Designing a minibinder against a DUF3299 domain-containing protein

This site on a DUF3299 domain-containing protein posed a mixed chemical problem. Acidic side chains, hydrophobic groups and exposed loop backbone shared one surface, and a 77-residue minibinder had to cover it without stranding polar atoms away from water.

Target sequence: MRVVLILFAWLLQSPFQGWETLSRLELVSGFDDFLGEETEVPVFSEELKGFEGEIVTIEGYVIPLQTSREGDFFVLSRFPYNNCFFCGNAGPETVAEIYTKDKVATEDSRVRVTGRLELNANDPLHLFFILSEARVTPLD

Starting binder sequence: MSEELREYVERLEKRFGFTYDPEKKVFRTPQGYIVMMFREFTDEKIYEYLRINHRVLLFIKNDPDSAKVIHERLEKQ

All structures and binding outcomes here were predicted, and none was measured. Each step mutated the baseline, meaning the best design up to that point.

The first step, Tyr49→Gln, left predicted affinity about level. In helix 2, the tyrosine had hydrogen-bonded to the backbone of target Phe85 and Ala90 and rested against both and Gly88. Glutamine kept only the Gly88 contact, at no evident cost, and was not adopted.

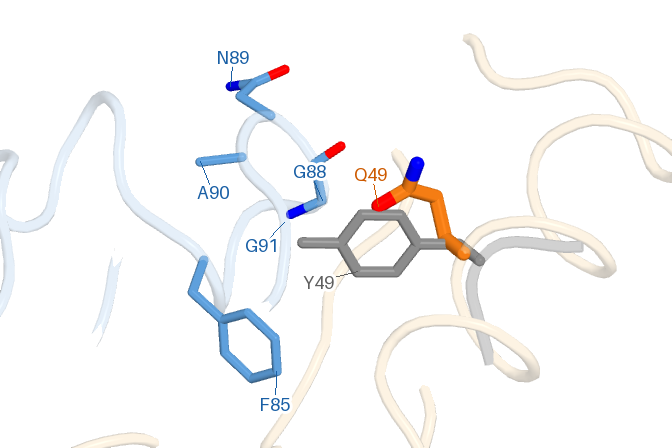
Tyr49→Gln beside target Phe85, Gly88 and Ala90, with the old side chain gray, the new one orange and target residues blue. Each close-up shows one of several predicted models, with close polar atoms joined by dashes; some don't hold up in repeat predictions, and the text doesn't count them.

Asp63→Asn/Asp65→Asn had a neutral predicted effect. Binder Asp63 had leaned on target Gln66, while binder Asp65 had no stable partner. Neither asparagine could be placed reliably, so the structure said little about removing these charges.

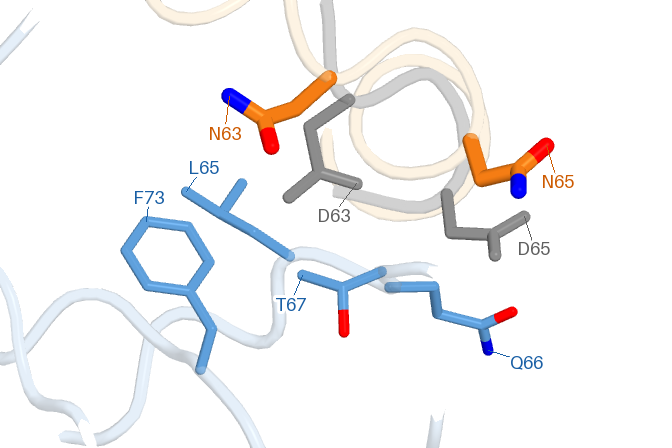
Asp63→Asn/Asp65→Asn near target Leu65, Gln66, Thr67 and Phe73.

With Arg15→Lys/Asp63→Asn, predicted affinity again held steady. In helix 1, lysine preserved the positive charge and the hydrogen bond to the backbone of target Phe34, but lost the one to Leu35. The asparagine only grazed target Phe73. The starting design remained the baseline.

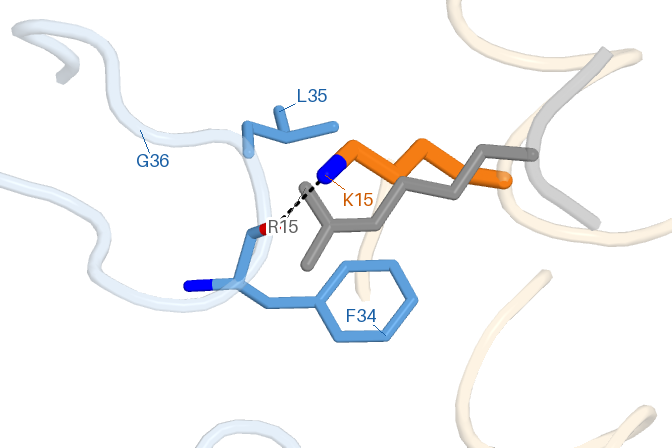
Arg15→Lys beside target Phe34, Leu35 and Gly36.

Phe41→His/Ser66→Leu raised predicted affinity and became the baseline. Histidine lay against target Gly88, as phenylalanine had, and its polar ring added a hydrogen bond to that residue's backbone. In helix 3, leucine traded serine's bond to the backbone of target Pro64 for hydrophobic contact with target Leu65 and Val75. Either change could have helped, and neither was tested alone.

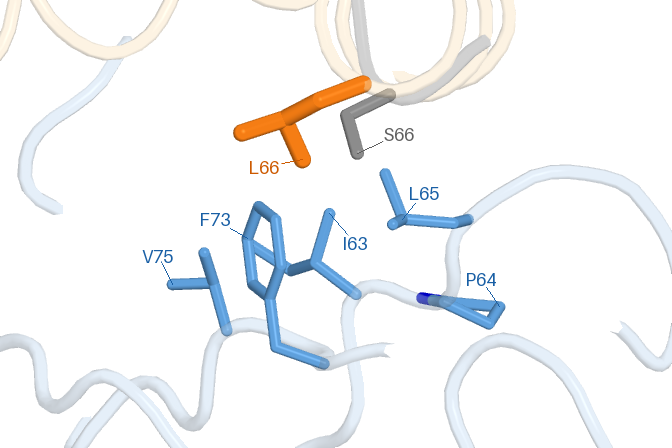
Ser66→Leu among target Pro64, Leu65 and Val75.

Phe16→Tyr had a strongly positive predicted effect and was carried forward. The phenylalanine in helix 1 had scarcely reached target Leu35, whereas tyrosine lay against target Glu37 and hydrogen-bonded to it. The added hydroxyl, a good donor for a carboxylate, probably turned an underused ring into an anchor.

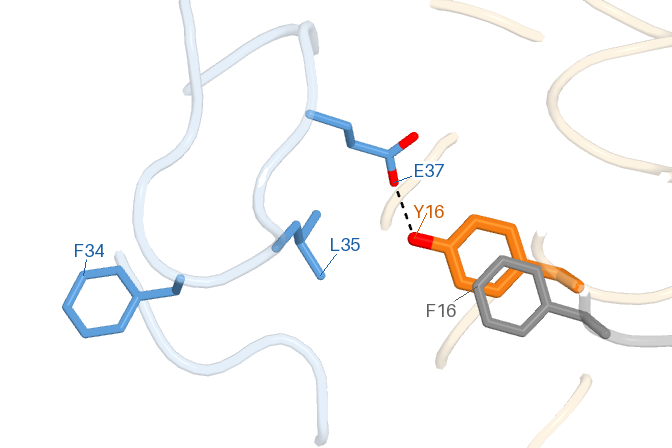
Phe16→Tyr beside target Phe34, Leu35 and Glu37.

After His54→Leu/Asp65→Glu, predicted affinity fell sharply. Leucine in helix 2 touched target Leu35, Glu37 and Thr39 but could not replace histidine's hydrogen bond to Glu37, and binder Tyr16 lost its hold on that residue too. The new glutamate merely brushed target Gln66 and Ser68. Depriving the target carboxylate of two partners was a plausible cause, though the mutations were not separated.

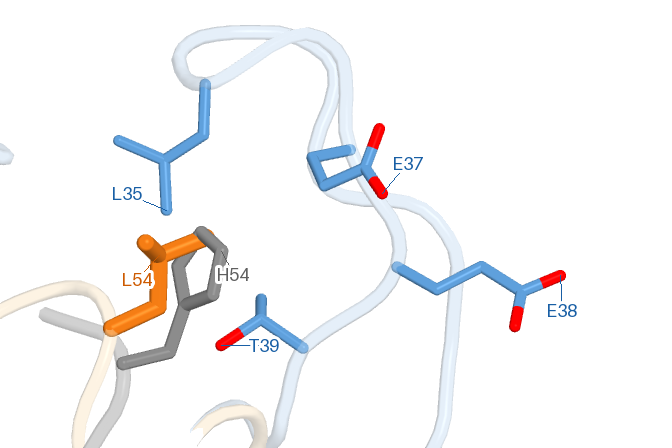
His54→Leu beside target Leu35, Glu37 and Thr39.

Asn53→Tyr also had a strongly negative predicted effect. This helix 2 asparagine had fitted against target Phe85 and Gly91 and bonded to the backbone of Ala90. Tyrosine kept that bond and added one to the Phe85 backbone, yet binder Tyr16 again parted from target Glu37. The larger ring may have shifted how the binder sat.

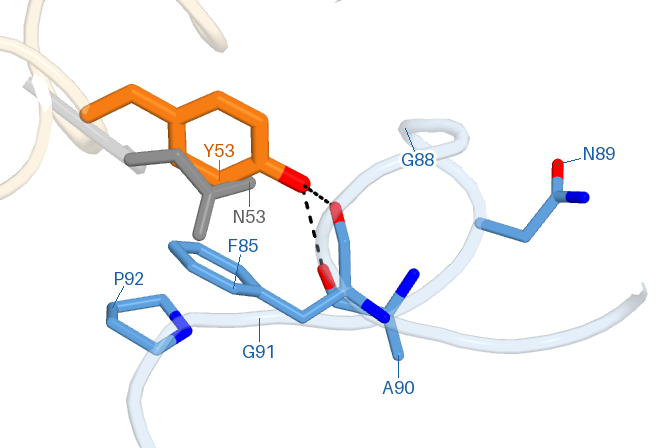
Asn53→Tyr near target Phe85, Gly88, Ala90 and Gly91.

Tyr49→Gln, tried on the current baseline, raised predicted affinity and was kept. Tyrosine had covered target Gly88, Asn89 and Ala90. Glutamine touched only Gly88, but binder His41 gained a hydrogen bond to target Asn89. Perhaps the slimmer side chain let the histidine engage this loop, which would explain why the same mutation was neutral while the binder still had Phe41.

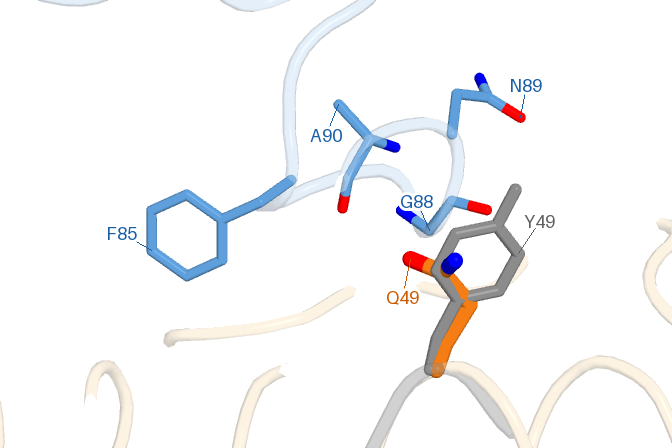
Tyr49→Gln beside target Gly88, Asn89 and Ala90.

Val35→Ile made no appreciable difference to predicted affinity. Both side chains, in strand 3, only skimmed target Phe86, so the extra carbon apparently found little to bury.

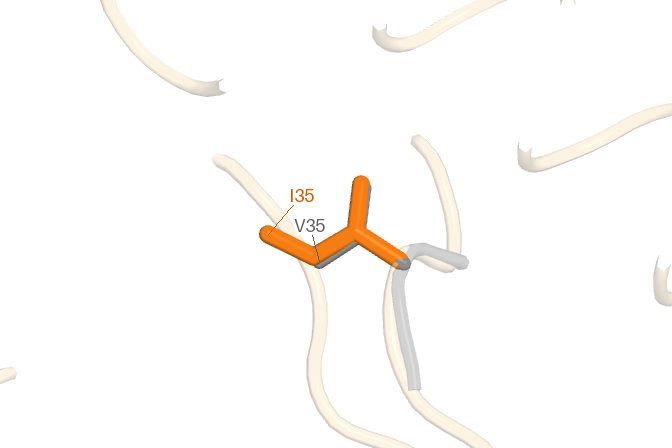
Val35→Ile, with no target residue close enough to be drawn.

For Arg73→Pro, the predicted effect was negative. The helix 3 arginine had formed a salt bridge with target Asp108 and touched Pro64 and Tyr81, of which proline retained only Tyr81. Losing the charge pair probably mattered, and proline, lacking a backbone NH, may also have strained the helix.

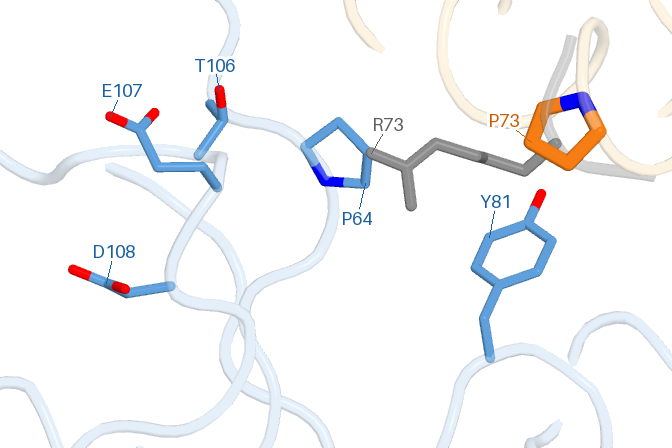
Arg73→Pro near target Pro64, Tyr81 and Asp108.

Lys45→Gly/Gln77→Leu lowered predicted affinity steeply. Glycine gave up lysine's marginal contact with target Gly88, while the terminal leucine settled against target Tyr81 and Asn82, which glutamine had hardly reached. These local changes did not explain the drop. Glycine may have loosened helix 2, and the bond from binder Tyr16 to target Glu37 disappeared once more.

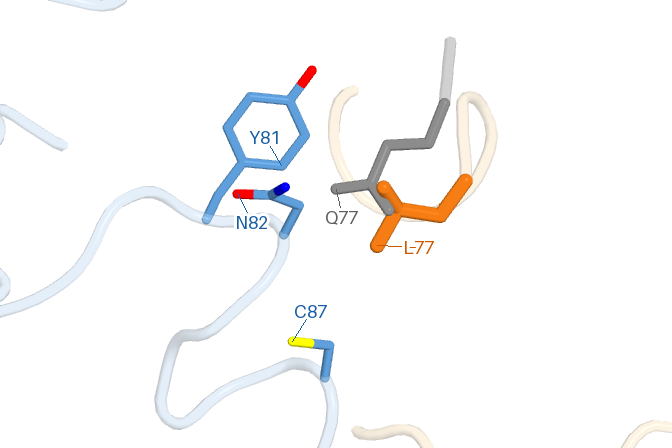
Gln77→Leu beside target Tyr81, Asn82 and Cys87.

Arg55→Asn left predicted affinity essentially unchanged. Arginine had reached from helix 2 to hydrogen-bond with the backbone of target Asn120, Ala121 and Asp123. Asparagine bonded to the backbone of target His126 instead and stayed against Phe128, apparently an even exchange. The baseline stood.

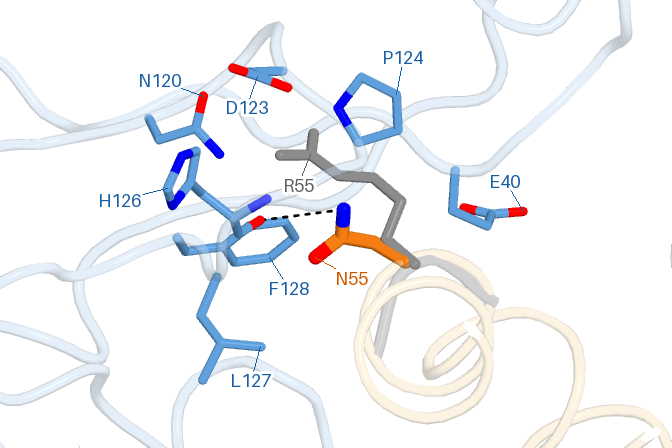
Arg55→Asn near target Asn120, Asp123, His126 and Phe128.

Asp63→Asn alone was likewise neutral in the predictions and was set aside. In the loop before helix 3, the amide sat more fully against target Phe73 than aspartate had, without a clear benefit.

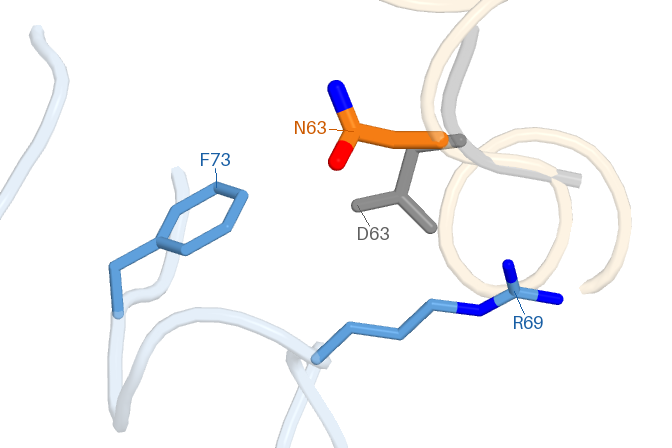
Asp63→Asn beside target Arg69 and Phe73.

With Arg11→Tyr, predicted affinity stayed about the same. The helix 1 arginine had made a salt bridge to target Glu37 and a hydrogen bond to the backbone of Glu38. Tyrosine offered a hydrogen bond to Glu37, suggesting that a neutral donor could serve here. The baseline kept arginine.

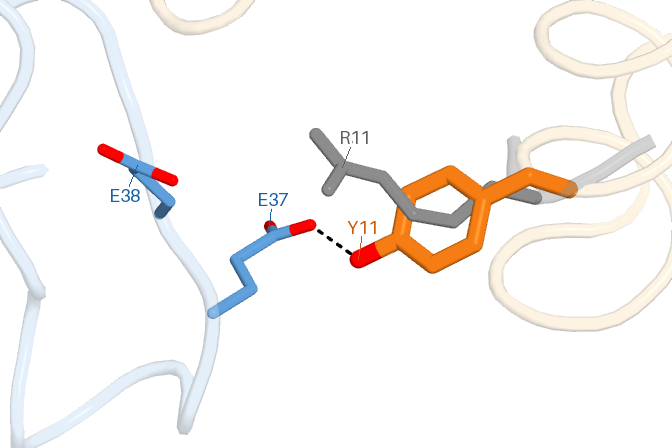
Arg11→Tyr beside target Glu37 and Glu38.

Arg55→Asn/Asp63→Asn had a positive predicted effect and became the baseline. Each asparagine behaved as it had alone, the first exchanging arginine's backbone bonds for one to target His126, the second closing on target Phe73. In addition, binder Asp65 now touched target Leu65 and paired backbones with target Gln66, and binder Gln49 bonded to the backbone of target Asn89. Two individually neutral changes seemingly allowed a better fit together.

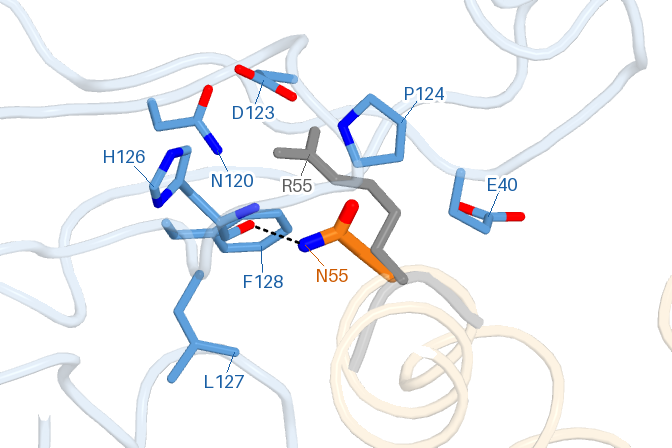
Arg55→Asn near target Pro124, His126 and Phe128.

On making Phe59→Ile/Arg73→Glu, predicted affinity fell heavily. Isoleucine in helix 2 kept most of phenylalanine's neighbours but lost target Glu97. Glutamate forfeited arginine's salt bridges to target Glu107 and Asp108, and binder Tyr16 separated from target Glu37. Charge repulsion was a likely contributor, although the loss of the aromatic ring could have shared the blame.

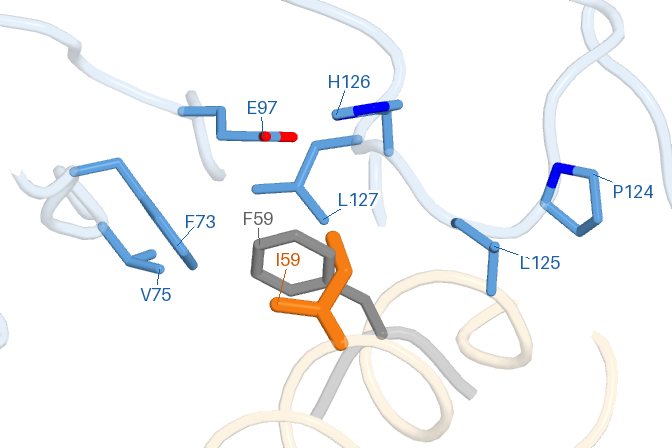
Phe59→Ile among target Phe73, Glu97, Leu125, His126 and Leu127.

The best design overall carried Phe16→Tyr/Phe41→His/Tyr49→Gln/Arg55→Asn/Asp63→Asn/Ser66→Leu. Its predicted affinity was far above that of the start, and its interface was modelled with confidence.

Final binder sequence: MSEELREYVERLEKRYGFTYDPEKKVFRTPQGYIVMMFREHTDEKIYEQLRINHNVLLFIKNNPDLAKVIHERLEKQ

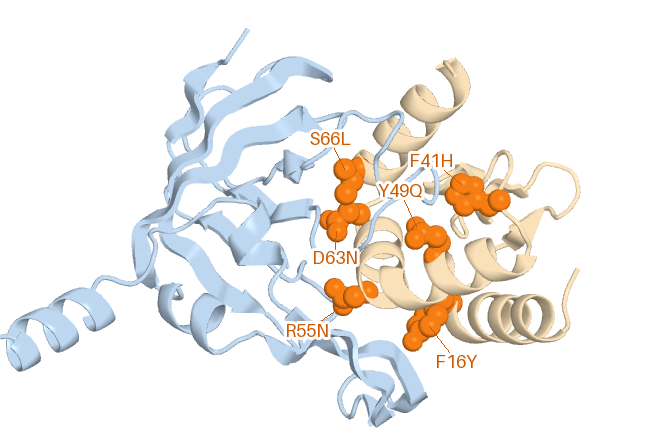
The whole final complex, with the target pale blue, the binder pale orange and side chains that differ from the start as orange spheres.

The predictions favored a binder that surrounded target Glu37 with hydrogen-bond donors and positive charge, supplied by Tyr16, His54, Arg11 and Arg15. Tyr16 had the clearest support, since introducing it alone gave a large gain and every large fall coincided with the loss of its bond. Along the target loop from Phe85 to Pro92, the preference was for modestly sized polar side chains, namely binder His41, Gln49 and Asn53. Binder Val56, Phe59, Leu66, Ile70 and Leu74 provided hydrophobic cover, and binder Arg73 answered the charges of target Glu107 and Asp108. Asparagines at binder positions 55 and 63 were favored only as a pair.

The changes to avoid, by these predictions, were a bulky ring at binder position 53 and proline at 73. Designs with leucine at 54, glycine at 45 or glutamate at 73 also fared badly, though each carried a second mutation. Added local contacts did not pay when the polar network around target Glu37 came apart.